Amino acid replacements in a nanobody against a putative glutamate 5-kinase

The target is a putative glutamate 5-kinase from an unclassified Paenibacillus, possibly a single domain of it: MKKQWVSFHSQPQGSITVDEGAETALLTGGKSLLPAGIRGSEGDYHPGDVVEVRNLHQETIGRGVVNYAAWQVQAAAGLSSDEVRQRLDVSRIEVIHRDEWVPM

The starting nanobody, numbered sequentially like the target, is: QVQLVESGGGSVQAGGSLRLSCAASGVTSSLSQMGWFRQAPGKQREFVAAISLSRGYTYYADSVKGRFTITRDNAKNTMYLQMDSLKPEDTAVYYCNAPPAFWIIGTAAYWGQGTQVTVSS

Co-folded model of the target and the binder:
């Protein structure tokens, strides 16, 4: 229900580009998006916004609710969970939680 | 490109106030958020505060919540950091920072050259 509502009723506030491993984890693995798999970003979004998720070919693979602002995503991209906790004051390590993600 | 220039640093006694400014120039439409980081001698640069340029959300490090306020004047492309109830541990070089609205990993954010804040006991 929440996933379908996110897909149909929210305008994306930006996008996040993910690597092949994160794409696989999101599409087939039922896993959350972590900072380590992030390769790029566009837009001015904040925690609770909907963003598009795109692969390295810029194809949209779904939408999700982010737990990070755009500046946090840029600061965290490619880092391990431990590095993110040391450098940023984030409430959650998952950039997009699996329960708030909808593939497209 | 974008240039960021900080001003307003200086020395104050503990409990005092300072207001930092960061003026942005150049292709400022390419920016989405702006913020402040600080670095004390021998320490890693740490996040202080950030503001969304289009939507106005603000973010603060726990160590400054309730004491620092970030605001923006869109007409002047200038961001401000009001620092109240300053403590000696706030002593650092303060850097204005702006990630580009579109980036790929490995692209540097824009940074100012820094302004010194010194809080004496």
């Amino acid at each position: 229900m929440k996933k379908q509502w996110v897909s149909f009723h929210s305008q994306p506030q930006g996008s996040i580009t993910v690597d092949e491993g994160a794409e696989t984890a999101l599409l087939t693995g039922g896993k959350s998006l972590l900072p380590a798999g992030i390769r790029g970003s566009e837009g001015d979004y904040h925690p609770g916004d909907v963003v598009e998720v795109r692969n390295l070919h810029q194809e949209t693979i779904g939408r999700g609710v982010v737990n990070y602002a755009a500046w946090q995503v840029q600061a965290a991209a490619g880092l391990s969970s431990d590095e993110v906790r040391q450098r940023l004051d984030v409430s959650r390590i998952e950039v997009i939680h699996r329960d708030e993600w909808v593939p497209m | 490109q974008v240039q960021l220039v900080e001003s307003g640093g200086g020395s104050v006694q503990a409990g005092g106030s300072l207001r930092l400014s960061c003026a942005a120039s150049g292709v400022t439409s390419s920016l989405s958020q702006m913020g402040w980081f600080r670095q004390a001698p021998g320490k890693q640069r740490e996040f202080v505060a950030a503001i969304s340029l289009s939507r106005g959300y603000t973010y603060y490090a726990d160590s400054v919540k309730g004491r620092f306020t970030i605001t923006r004047d869109n007409a002047k492309n200038t961001m401000y950091l009001q620092m109240d109830s300053l403590k000696p541990e706030d002593t650092a070089v303060y850097y204005c920072n702006a990630p580009p609205a579109f980036w790929i990993i490995g692209t540097a954010a824009y940074w100012g050259q820094g302004t010194q804040v010194t809080v004496s006991s």

All structures and outcomes here are computed predictions about the binding interface, not measurements.

The variant with leucine in place of the binder's Gln33 is predicted to engage the target far less strongly than the starting design. This CDR1 glutamine hydrogen-bonds to the target's Asp44 and the backbone of Tyr45 and Trp71, and rests against Ala70 and Trp71. Leucine yields no reliable pose, perhaps because it gives up those bonds without enough packing in return.

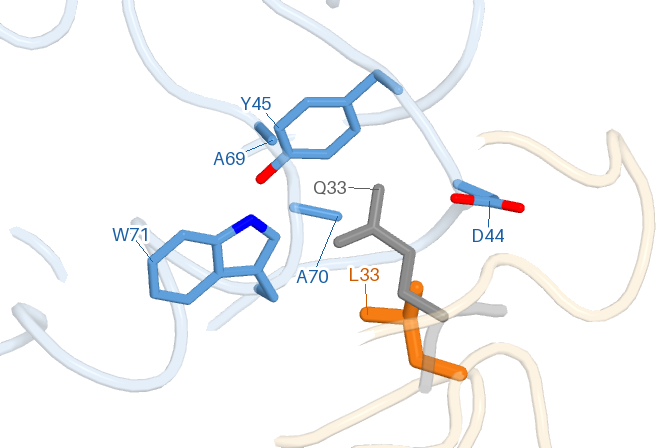
Leucine in place of Gln33 near the target's Asp44, Tyr45 and Trp71, with the old side chain gray, the new one orange and target residues blue. These views use one predicted model apiece and draw its polar contacts as dashes; the text goes by what most predictions agree on, which may be fewer bonds.

With glutamate in place of Pro99 and alanine in place of Thr107, both in CDR3, predicted affinity drops steeply. Proline lies against the target's Trp71 and Gln74, while threonine only grazes Gln74. No dependable complex emerges. Burying a charge beside Trp71 may be costly, though the two replacements cannot be separated.

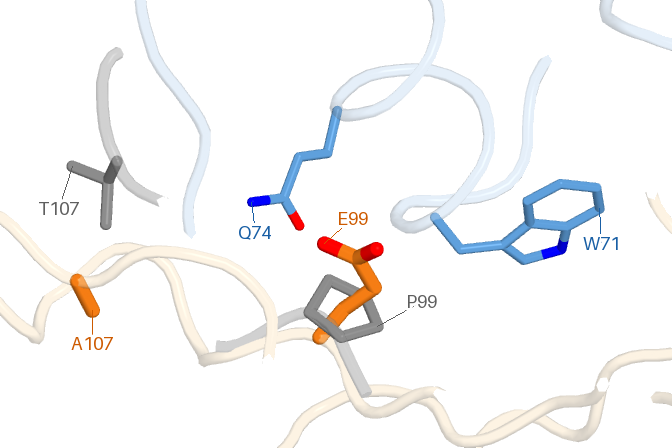
Glutamate at 99 and alanine at 107, laid onto the earlier pose beside the target's Trp71 and Gln74.

Valine in place of Pro99 greatly improves predicted binding. It keeps the contacts with the target's Trp71 and Gln74, and the binder's Phe37 now reaches Trp71, although its Tyr59 leaves the target's Pro47. A branched hydrophobic side chain on a freer backbone may settle better here. Valine is carried forward.

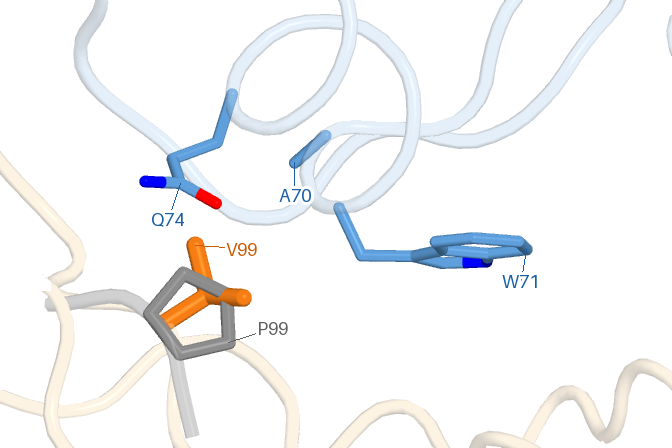
Valine in place of Pro99, with the target's Ala70, Trp71 and Gln74.

A variant with lysine in place of Arg55, leucine in place of Ala101, glycine in place of Phe102 and tryptophan in place of Ile105 is predicted to bind far less strongly than the best design so far. Lysine keeps the salt bridge to the target's Asp49 but loses a hydrogen bond to His46. Leucine and tryptophan add contacts at the target's Gly43 and Gly78, respectively, while glycine gives up the packing on Glu42. That loss, with a floppier CDR3, may outweigh the additions.

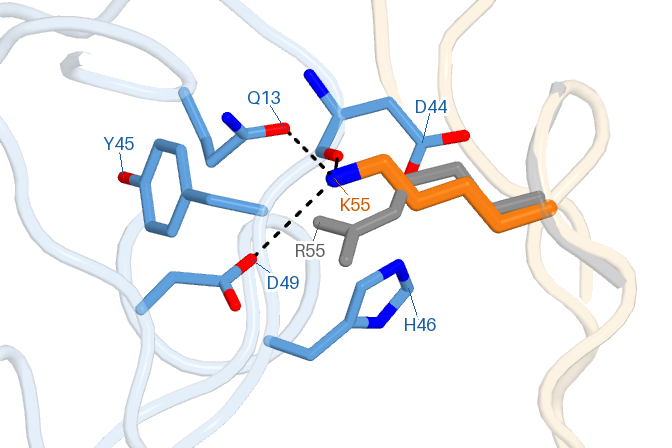
Lysine in place of Arg55, with the target's Gln13, Asp44, His46 and Asp49.

With phenylalanine in place of Gln33, lysine in place of Ala101, threonine in place of Ile104 and proline in place of Ala109, predicted affinity goes up. Phenylalanine trades glutamine's hydrogen bonds for packing against the target's His46, alongside Ala70 and Trp71. Proline presses on the target's Gln74, which alanine hardly reached. Lysine keeps the backbone bond to Gly43, and position 104 stays peripheral. The added packing plausibly helps, but the credit is shared, and all four are kept.

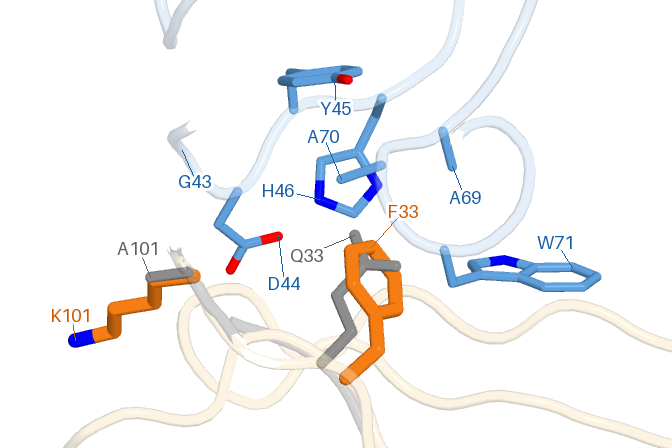
Phenylalanine at 33 and lysine at 101, with the target's Gly43, His46, Ala70 and Trp71.

Arginine in place of Phe33 severely impairs predicted binding. The ring's contacts with the target's His46, Ala70 and Trp71 give way to an uncertain pose. A long, charged side chain seems a poor fit between these rings.

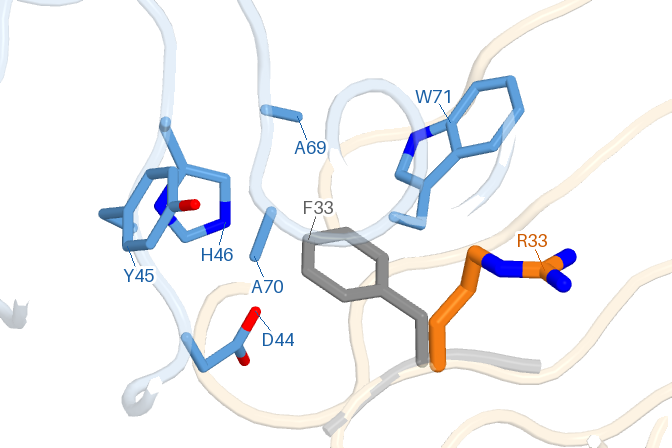
Arginine in place of Phe33, with the target's His46, Ala70 and Trp71.

The variant with leucine in place of Tyr59, in CDR2, is expected to engage the target much less strongly than the best design so far. Tyrosine hydrogen-bonds to the target's His46 and covers His46, Pro47, Ala69 and Trp71. Leucine touches only Trp71 and Gln72, apparently lacking the reach and hydroxyl to span this patch.

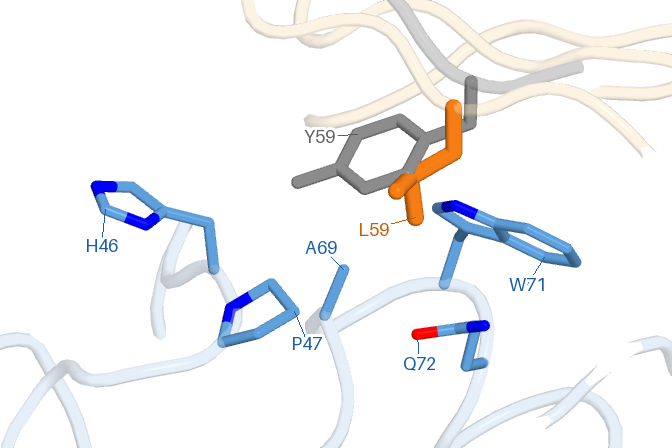
Leucine in place of Tyr59, with the target's His46, Pro47, Trp71 and Gln72.

With arginine in place of Ser54 and isoleucine in place of Tyr57, computed affinity rises. Serine's hydrogen bonds to the target's Asp44 become a salt bridge, and isoleucine packs on His46 as tyrosine did. The binder's Ser52 and Arg55 lose hydrogen bonds to His46, but the new charge pairing may more than compensate. Both CDR2 replacements are carried forward.

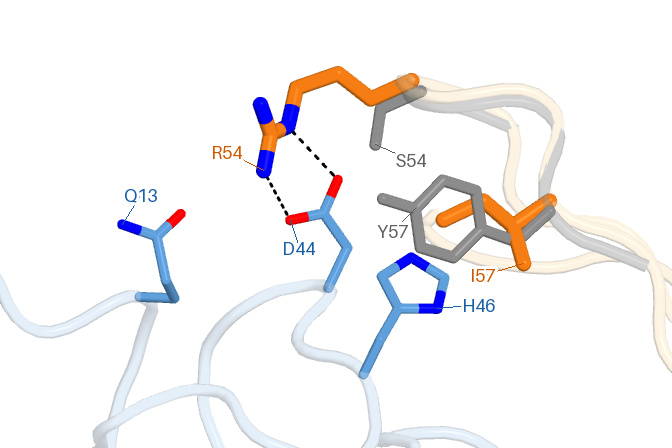
Arginine at 54 and isoleucine at 57, with the target's Gln13, Asp44 and His46.

Glutamine in place of Trp103 sharply weakens predicted binding. This CDR3 tryptophan lies across the target's Gly40, Ser41, Val73, Gln74 and Ala77, with a backbone hydrogen bond to Ser41. Glutamine produces no convincing pose, probably because a smaller, polar side chain cannot fill the space between strand and helix.

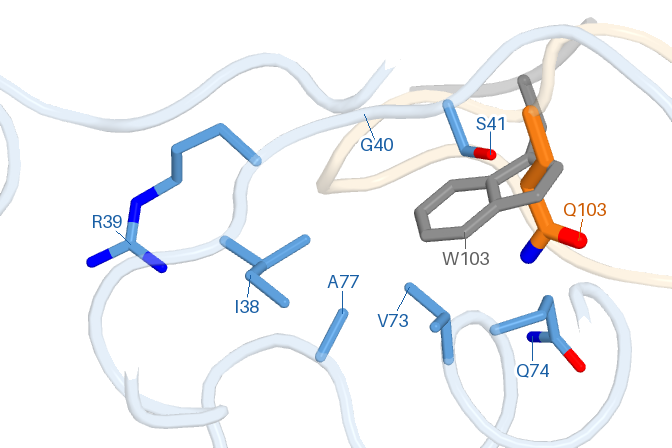
Glutamine in place of Trp103, laid onto the earlier pose near the target's Gly40, Ser41, Val73 and Ala77.

The variant with alanine in place of Ser32 is predicted to bind more strongly than the best design so far. Both residues sit against the target's Asp44, so the contacts do not explain the gain. Alanine is retained.

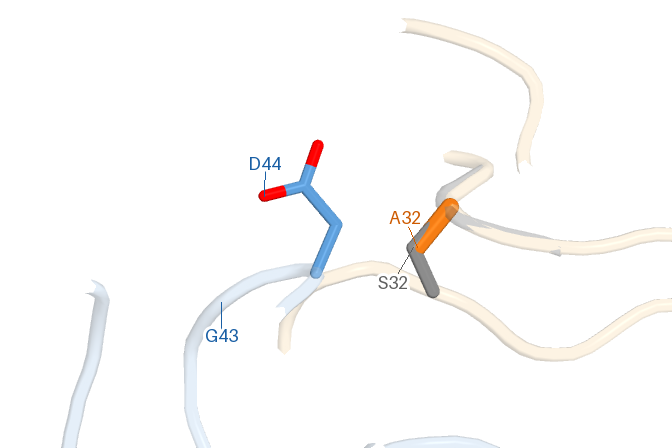
Alanine in place of Ser32, with the target's Gly43 and Asp44.

With glutamate in place of Phe33 and tyrosine in place of Ile57, predicted affinity falls a long way. Tyrosine still meets the target's His46. Glutamate hydrogen-bonds to the backbone of Trp71 but, of the ring's packing partners, keeps only that residue. The binder's Arg54 also loses its salt bridge. Lost packing and a negative charge near the target's Asp44 are likely contributors.

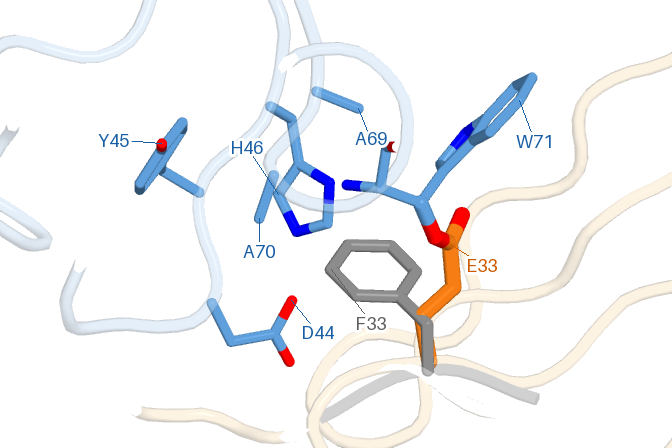
Glutamate in place of Phe33, with the target's Asp44, His46, Ala70 and Trp71.

Valine in place of Ser52 badly impairs modelled binding. In the best design so far, this serine again hydrogen-bonds to the target's His46, whereas valine merely brushes Asp44. The binder's Arg54 loses its salt bridge, and its framework picks up contacts with the target's Arg87 and Leu88. This suggests that the branched, nonpolar side chain shifts the whole nanobody.

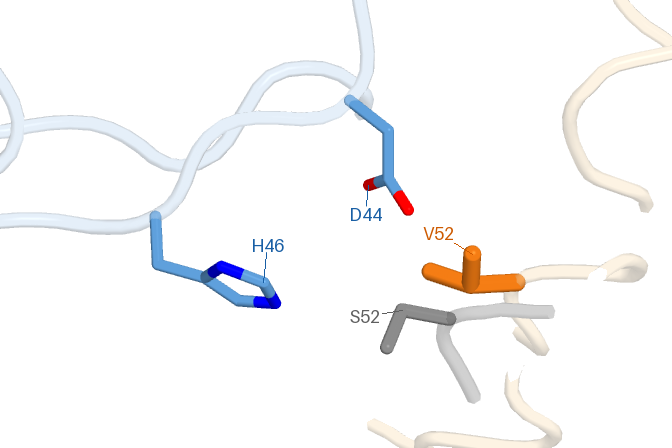
Valine in place of Ser52, with the target's Asp44 and His46.

The variant with tyrosine in place of Phe33 and methionine in place of Ala50 is predicted to engage less strongly than the best design so far. Tyrosine adds hydrogen bonds to the target's Asp44 and the backbone of Tyr45 and Ala70, and methionine touches Trp71 as alanine did. However, the binder's Tyr59 stops packing on the target's His46 and Pro47. Extra bulk at either position may displace it.

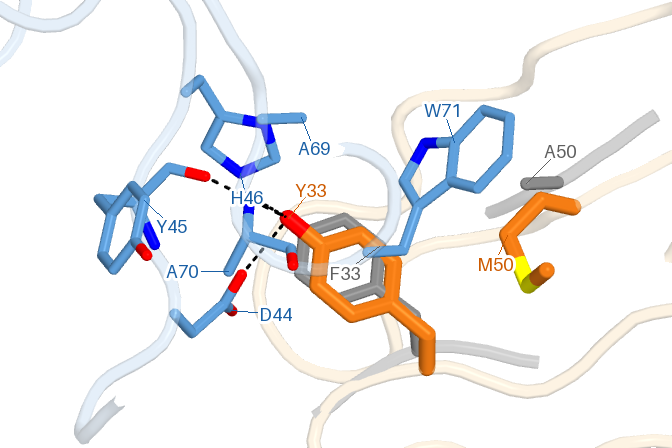
Tyrosine at 33 and methionine at 50, with the target's Asp44, Tyr45, His46 and Trp71.

With glycine in place of Ala32 and proline in place of Phe102, expected affinity plunges. The original residues rest on the target's Asp44 and Glu42, respectively, and the variant finds no reliable pose. Glycine loosens a backbone and proline constrains it, so either could distort its loop as well as remove packing.

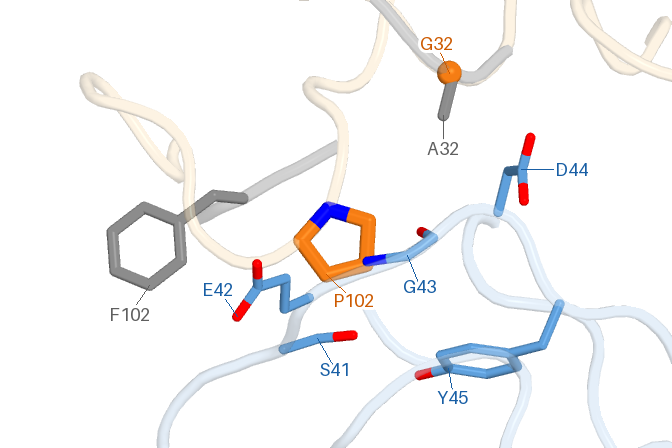
Glycine at 32 and proline at 102, laid onto the earlier pose near the target's Glu42, Gly43 and Asp44.

Alanine in place of Phe33, together with tyrosine in place of Phe102, impairs predicted binding. Tyrosine preserves the contact with the target's Glu42, but alanine reaches only Trp71. The binder's Arg54 loses its salt bridge and its Tyr59 loses some packing, possibly because the interface rearranges around the gap at 33.

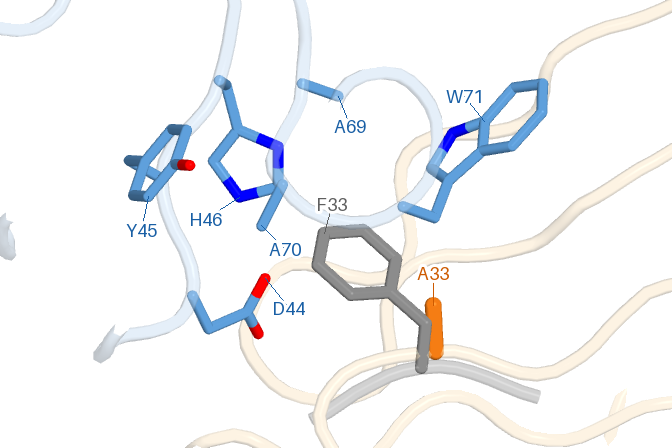
Alanine in place of Phe33, with the target's Asp44, His46, Ala70 and Trp71.

The variant with leucine in place of Phe33 is predicted to engage far less strongly than the best design so far. Phenylalanine spans the target's Asp44, His46, Ala69, Ala70 and Trp71, while leucine again leaves the pose unresolved. Hydrophobicity alone seems insufficient, and the flat ring's shape probably matters.

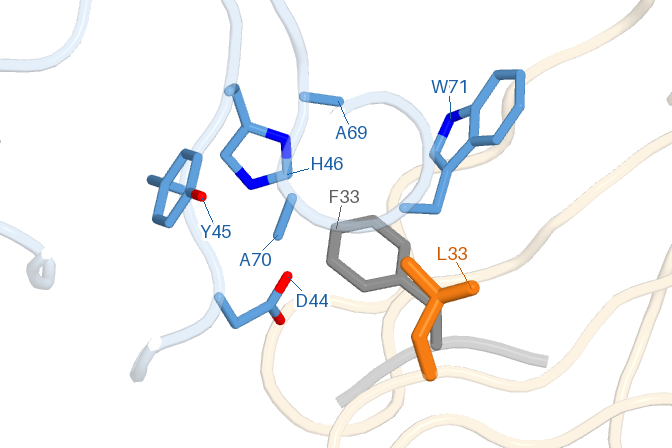
Leucine in place of Phe33, with the target's Asp44, His46, Ala69, Ala70 and Trp71.

With arginine in place of Tyr59, computed affinity drops sharply. Arginine keeps contact with the target's Trp71 and hydrogen-bonds to the backbone of Asp89, but abandons His46, Pro47 and Ala69. Like leucine, it appears unable to stand in for the tyrosine ring.

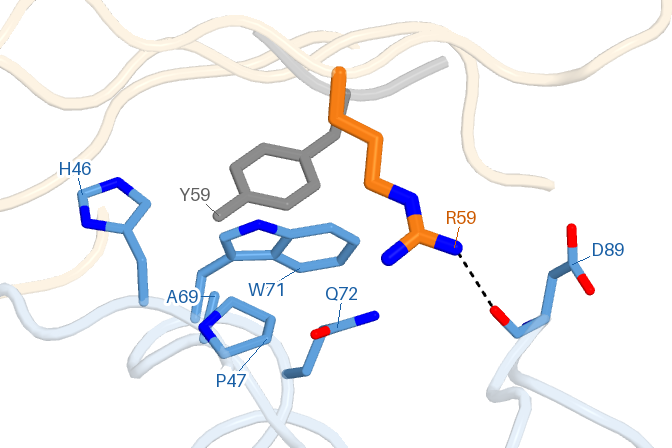
Arginine in place of Tyr59, with the target's His46, Pro47, Trp71 and Asp89.

The best design overall carries Ala32, Phe33, Arg54, Ile57, Val99, Lys101, Thr104 and Pro109. Its modelled interface is confident, and it is predicted to bind far more strongly than the starting nanobody.

Its sequence is: QVQLVESGGGSVQAGGSLRLSCAASGVTSSLAFMGWFRQAPGKQREFVAAISLRRGITYYADSVKGRFTITRDNAKNTMYLQMDSLKPEDTAVYYCNAVPKFWTIGTAPYWGQGTQVTVSS

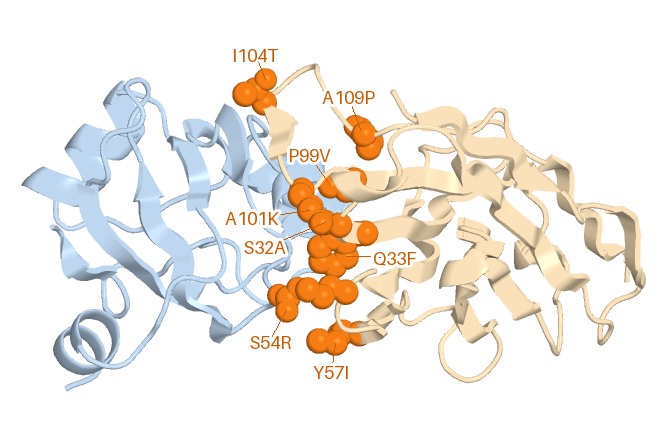
The final complex, with the target pale blue, the binder pale orange and the side chains that differ from the start as orange spheres.

The predictions favor a binder that surrounds the target's Trp71 and His46 with well-fitted side chains: phenylalanine at 33, tyrosine at 59 and valine at 99. They also favor tryptophan at 103, lying between the target's strand and helix, in a CDR3 that keeps its backbone bonds to Arg39, Ser41 and Gly43 and an aromatic ring against Glu42. In CDR2, arginines at 54 and 55 complement the target's Asp44 and Asp49, while a small serine at 52 can bond to His46. Alanine is preferred to serine at 32.

The predictions argue against leucine or a charged residue at 33 or 59, glutamine at 103 and valine at 52. More tentatively, because these came in combination, they disfavor glutamate at 99, glycine at 32, and glycine or proline at 102. New hydrogen bonds do not appear to repay the loss of aromatic packing around the target's His46 and Trp71.